User: The target is a DoxX family protein from Alphaproteobacteria: MSSLNIIINNTLKNIPEFCLSHWLLRIPLAVIFIQQGLMKLPLDPSEAESYGLSYLTWWVVAHGELGAGLGLIFGGILNIKSFQSLQLFGDLITRFSGFTIGCITTGVIWISEPESLLDILLYDNLHVLLWVGGLFFALRGSKA

The starting binder is a nanobody: EVQLVESGGGLVQAGGSLRLSCVASGIRRIKTPLAWYRQPPGNERDWVATILRGEEFYADSVKGRFTVSRDNAKNTLYLQMNSLEPEDTATYYCWDIIKDIWGQGTLVTVSS

Where do they meet?

Reply: At a largely helical site. The binder's CDR1 touches target I111, D119 and Y123, while CDR2 meets target S50, G52, W110, I111 and E113. CDR3 reaches target Y51, S112 and Y123, and framework W47 rests on target E49 and S50. Numbering is sequential along each chain, not by an antibody scheme. The structures, and each swap's effect on binding, are computed rather than measured.

User: Each step alters the best binder so far, the parent. What does P33I/L52R do?

Reply: Predicted affinity is about the same, so the parent stays. In CDR1, isoleucine keeps proline's contact with target I111, while CDR2 position 52 shifts from target I111 to G52. Binder F57 gains target E49 and binder R53 loses its hydrogen bond to the target W110 backbone, changes that may offset each other.

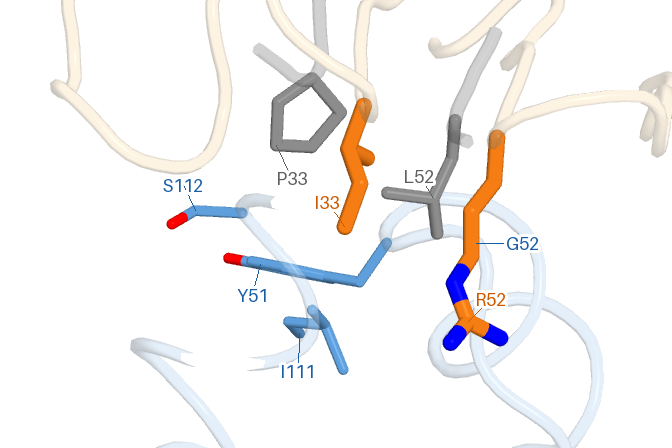
P33I/L52R near target G52 and I111, with old side chains gray, new ones orange and target residues blue. In every panel, a dashed line is a polar contact in that particular model; the discussion ignores those that don't recur across predictions.

User: And L52Y/F57S?

Reply: Predicted affinity is far lower. In the parent, these CDR2 residues lie against target I111 and G52. The variant cannot be placed reliably, so crowding by tyrosine and loss of the phenyl ring's packing are only possible causes.

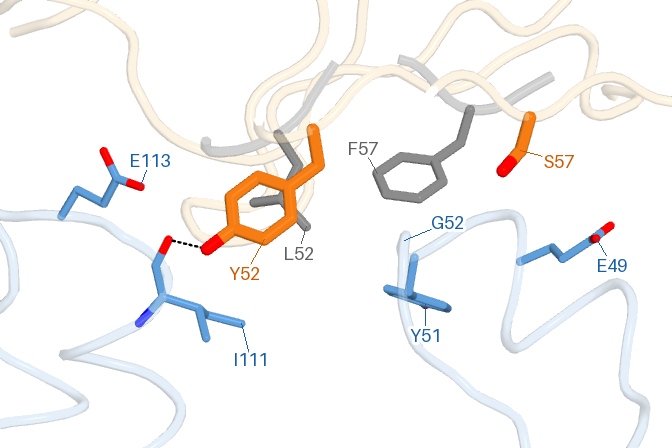
L52Y/F57S beside target E49, G52 and I111.

User: What about R53W/F57Y?

Reply: It lowers predicted affinity. Binder R53 touches target W110 and E113 and hydrogen-bonds with both. Tryptophan lacks the flexibility and positive charge that probably suit a backbone carbonyl and a nearby glutamate, but the new arrangement is uncertain and F57Y may contribute.

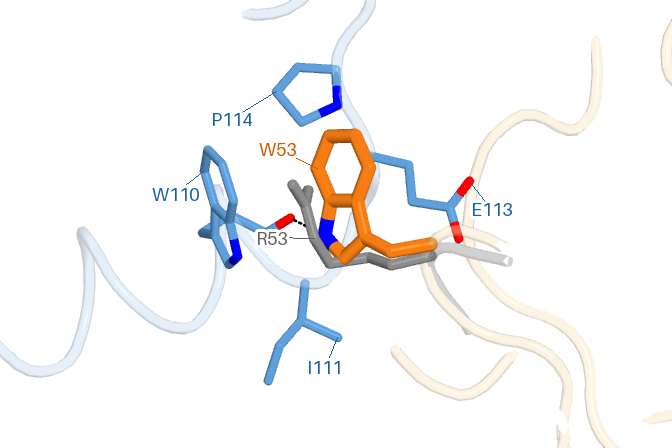
R53W with target W110, I111 and E113.

User: How does T50Q/F57H fare?

Reply: Lower than the parent in predicted affinity. In CDR2, T50 hydrogen-bonds to the backbone of target S50, and the longer glutamine may overshoot it. No dependable structure shows this, or what histidine does beside target G52.

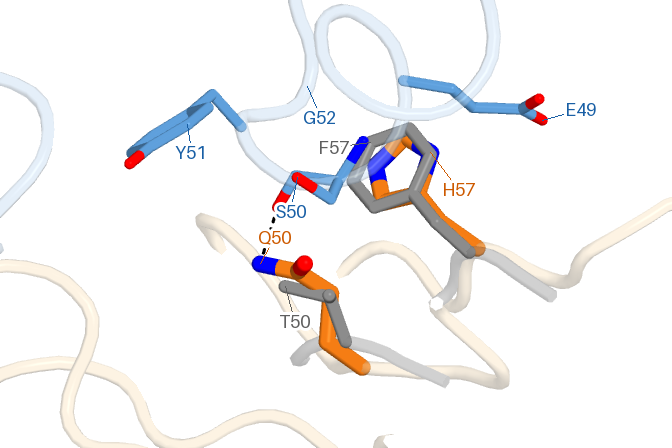
T50Q/F57H alongside target E49, S50 and G52.

User: What happens with R29E/L52Y?

Reply: Predicted affinity drops. CDR1's R29 lies against target D119 and Y123, so glutamate could be repelled by the aspartate. The new contacts are unresolved, and tyrosine near target I111 could also be responsible.

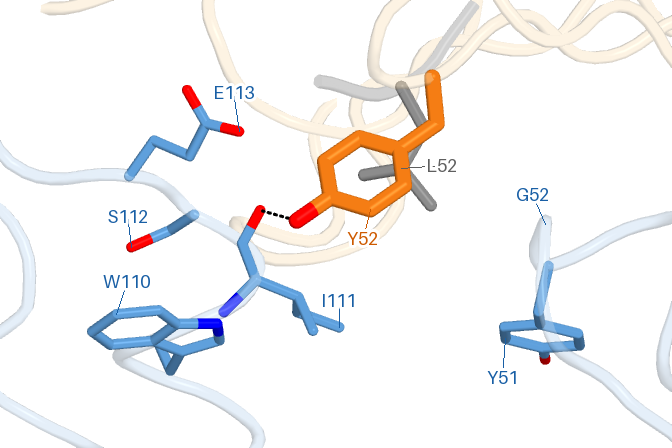
L52Y among target G52, W110 and I111.

User: And L52W/I97N?

Reply: This gives much lower predicted affinity, with no trustworthy pose. CDR3's I97 normally leans on target Y51, an aromatic residue that polar asparagine probably suits less well. Tryptophan may also be too bulky beside target I111.

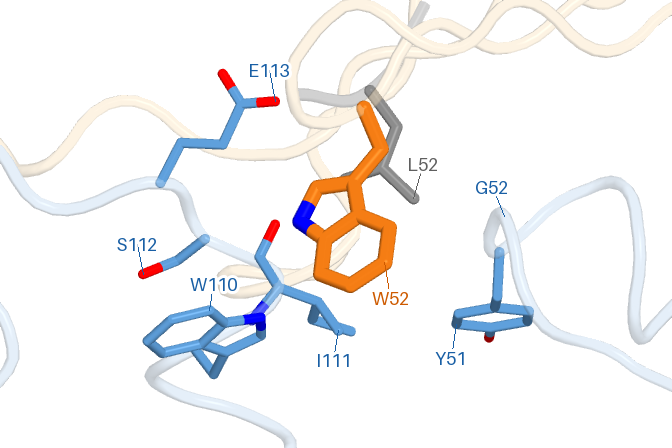
L52W near target Y51, G52 and I111.

User: What does R29H/R53F give?

Reply: A large fall in predicted affinity. Both arginines sit by acidic target residues, D119 and E113 respectively. Losing two positive charges there is a plausible cause, though the variant's placement is unclear.

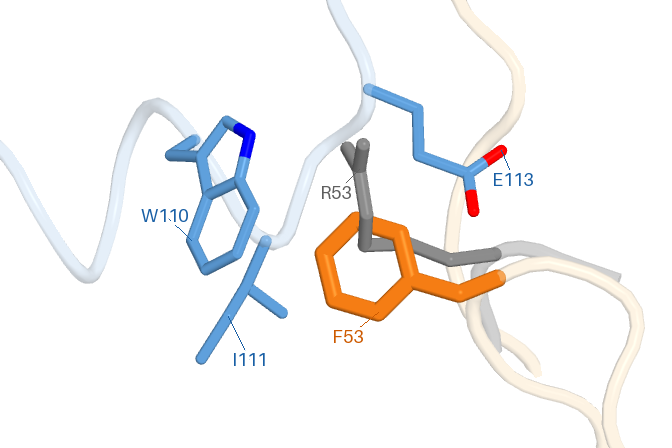
R53F beside target W110, I111 and E113.

User: How about R53I/F57L?

Reply: Predicted affinity is again far lower. Isoleucine's side chain cannot hydrogen-bond to target W110, and leucine removes the ring beside target G52. Without a reliable structure, either loss could matter.

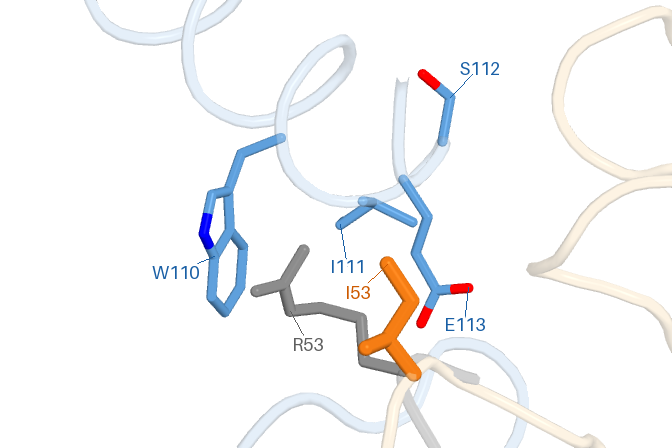
R53I laid onto the parent's pose, with target W110, I111 and E113.

User: And P33E/L52G?

Reply: The pair has lower predicted affinity. Both original residues touch target I111, and a charge plus a missing side chain would presumably cover that nonpolar surface poorly. Where the replacements settle is unknown.

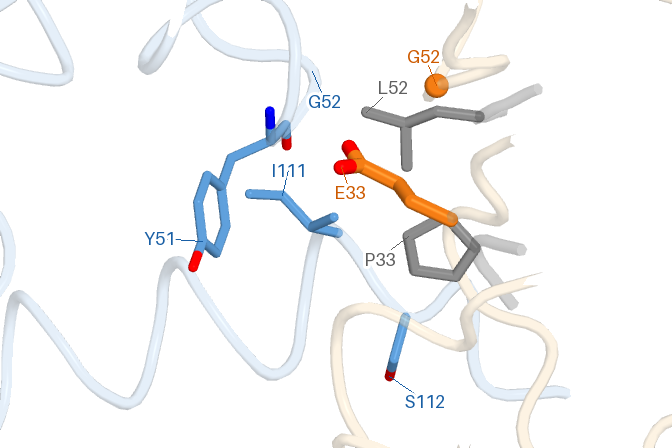
P33E/L52G around target G52, I111 and S112.

User: What comes of R53L/I98V?

Reply: Predicted affinity goes down, and no clear pose emerges. Leucine gives up arginine's polar tip near target W110 and E113, while valine shortens a CDR3 side chain that touches target S112. Their effects cannot be separated.

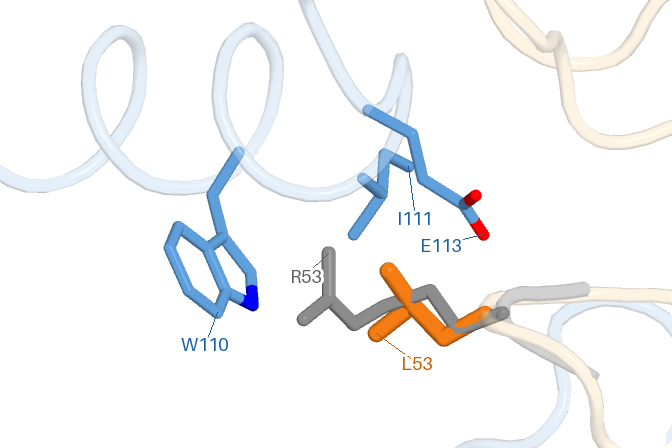
R53L next to target W110, I111 and E113.

User: What about K31E/R53P?

Reply: Predicted affinity is much lower. CDR1's K31 has no steady partner in the parent, but glutamate adds negative charge near an acidic surface. Proline removes both arginine's side chain and its backbone NH, possibly costing the bonds to target W110 and E113. The geometry is too uncertain to tell.

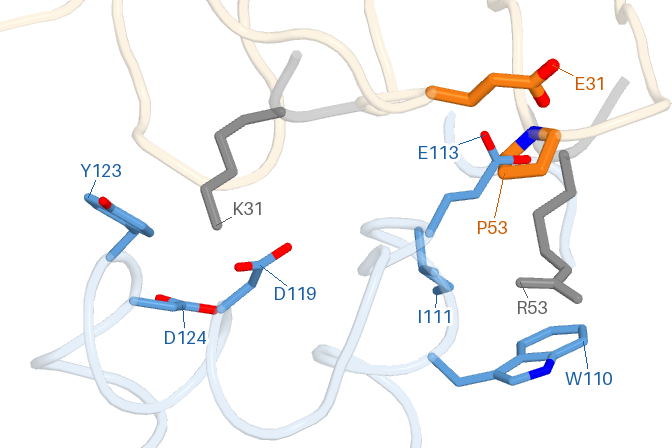
K31E/R53P laid onto the parent's pose, with target W110, E113, D119 and D124.

User: And P33Y/K99V?

Reply: That step lowers predicted affinity. CDR3's K99 hydrogen-bonds to the target Y123 backbone, which valine's side chain cannot do, and tyrosine may crowd target I111. Both are inferences from the parent, since the variant has no settled pose.

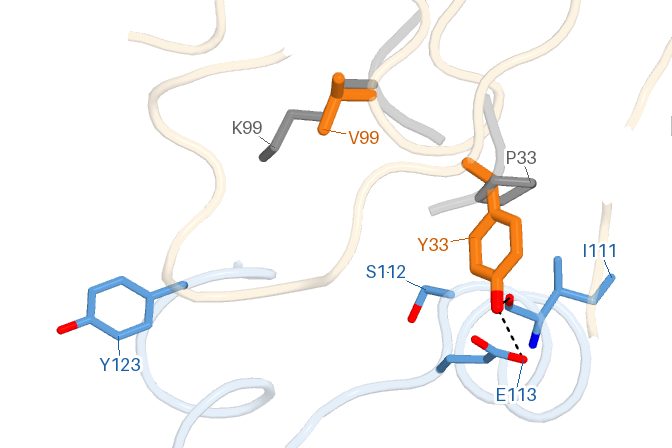
P33Y/K99V with target I111, S112 and Y123.

User: How does R29L/I98V do?

Reply: Its predicted affinity is lower and its contacts are undetermined. Leucine removes the charge beside target D119, and valine may loosen the fit at target S112. Both steps containing I98V lose ground, but each also removes an arginine.

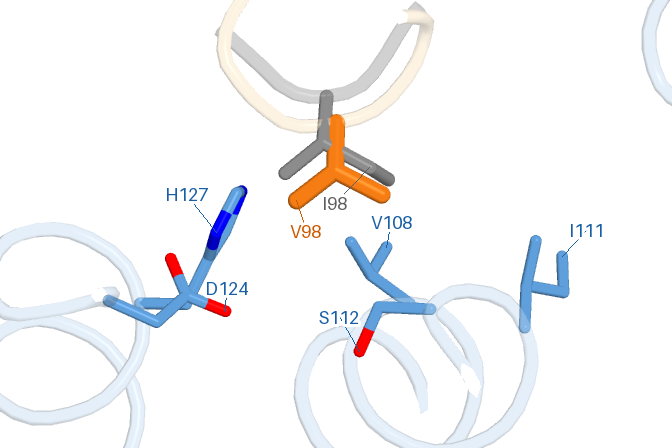
I98V among target V108, I111 and S112.

User: What about P33N/L52T?

Reply: Predicted affinity is essentially unchanged, so the starting design remains the parent. Asparagine still touches target I111, threonine moves from target I111 to G52, and binder F57 picks up target E49. As in the first step, these two positions accept some quite different side chains.

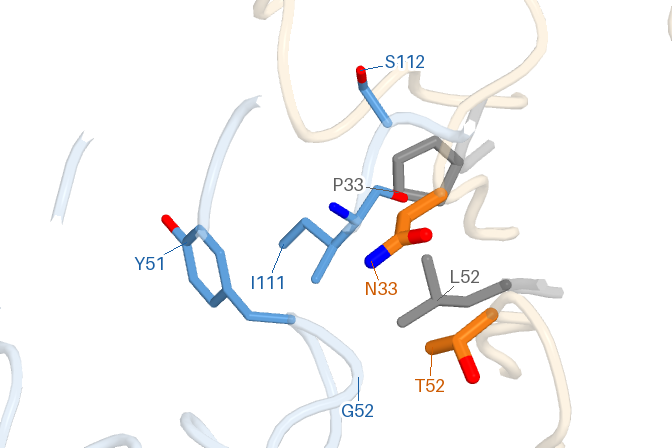
P33N/L52T near target G52, I111 and S112.

User: And T32V/P33R?

Reply: Here predicted affinity is lower. CDR1's T32 only grazes target S112, and its neighbor P33 rests on target I111. Arginine may suit that nonpolar spot badly, but there are no reliable new contacts to explain the result.

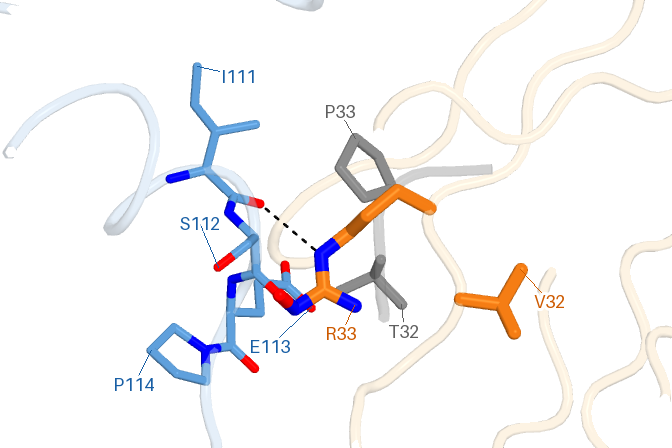
T32V/P33R beside target I111, S112 and E113.

User: What does R28G/F57H do?

Reply: Predicted affinity is higher, and this becomes the parent. CDR1's R28 has no steady contact, whereas glycine brushes target Y123 and may let the loop relax. Histidine keeps phenylalanine's contact with target G52 and adds E49, whose carboxylate may prefer a polar ring, although binder P33 loses target I111. F57H also appears in the losing step with T50Q, so its partner swap matters, and neither change earns sole credit.

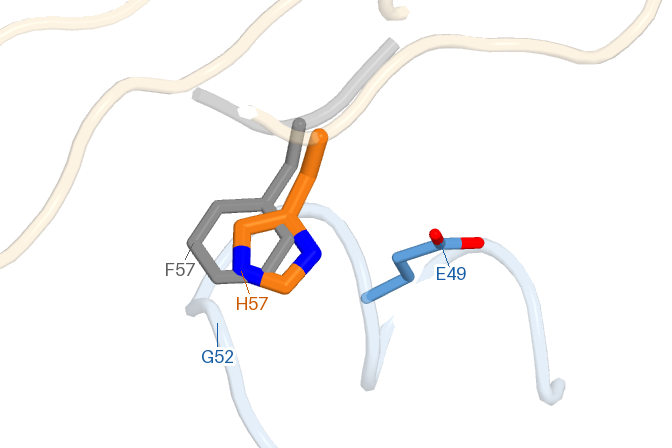
F57H with target E49 and G52.

User: And K31H/T32Y on that parent?

Reply: Predicted affinity is far higher, and both swaps are kept. In this parent, binder K31 forms a salt bridge with target E115. Histidine hydrogen-bonds to E115 instead, and its backbone pairs with the backbones of target S112 and E113. Where threonine only skims target S112, tyrosine lies against it, adds a backbone-to-backbone bond and reaches target D124 with a hydrogen bond.

Nearby, binder R29 gains a salt bridge and a backbone bond with target E115, and binder I30 meets target S112. Binder R29 leaves target Y123, binder P33 leaves target S112, and binder R53 loses its backbone bond to target E113. The gain probably comes from CDR1 aligning along the target's backbone, though neither swap is tested alone.

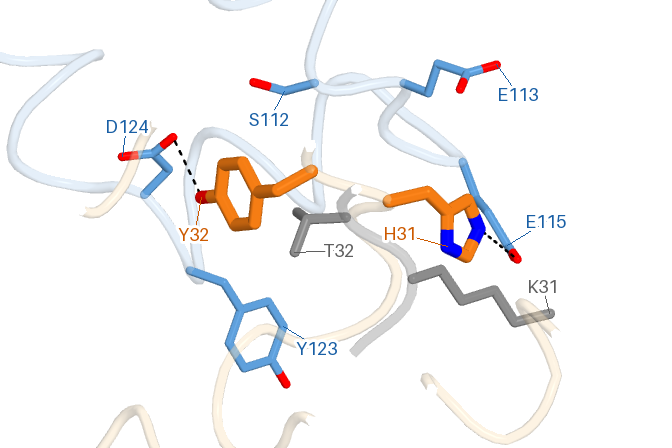
K31H/T32Y with target S112, E113, E115 and D124.

User: Which design is best overall?

Reply: The one carrying R28G/K31H/T32Y/F57H, with far higher predicted affinity than the start and a confidently modelled interface: EVQLVESGGGLVQAGGSLRLSCVASGIGRIHYPLAWYRQPPGNERDWVATILRGEEHYADSVKGRFTVSRDNAKNTLYLQMNSLEPEDTATYYCWDIIKDIWGQGTLVTVSS

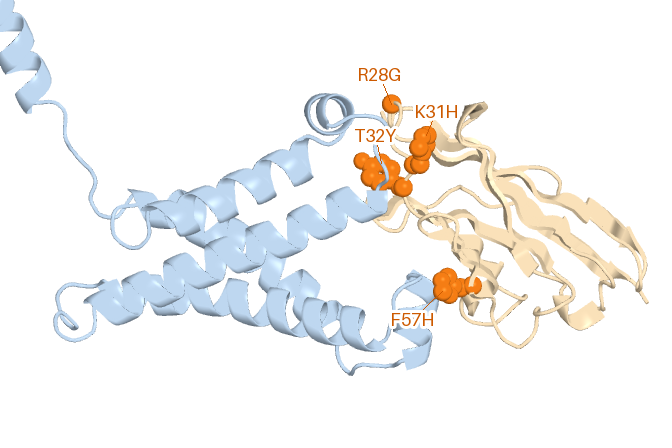
The whole final complex, target pale blue and binder pale orange, with side chains that differ from the start as orange spheres.

User: So what does this target want from a binder?

Reply: The predictions favor a CDR1 that pairs with the backbone of target S112, E113 and E115 and offers hydrogen-bonding rings, H31 and Y32, to target E115 and D124. They favor positive side chains at binder 29, 53 and 99, bridging to target E115 and D119, E113, and D124 respectively.

Nonpolar packing completes the modelled interface: binder I30 against target P114, I120 and Y123, binder W95 and I97 on target Y51, and binder I98 on target V108 and I111. Binder W47, T50 and H57 cover target E49, S50 and G52, with H57 favored alongside glycine at binder 28.

Binder 33 and 52 allow some variety, but every variant with an aromatic at either has lower predicted affinity. So does every variant replacing binder R29 or R53, or introducing glutamate into CDR1. These are the changes to avoid, bearing in mind that each is seen only alongside a second swap.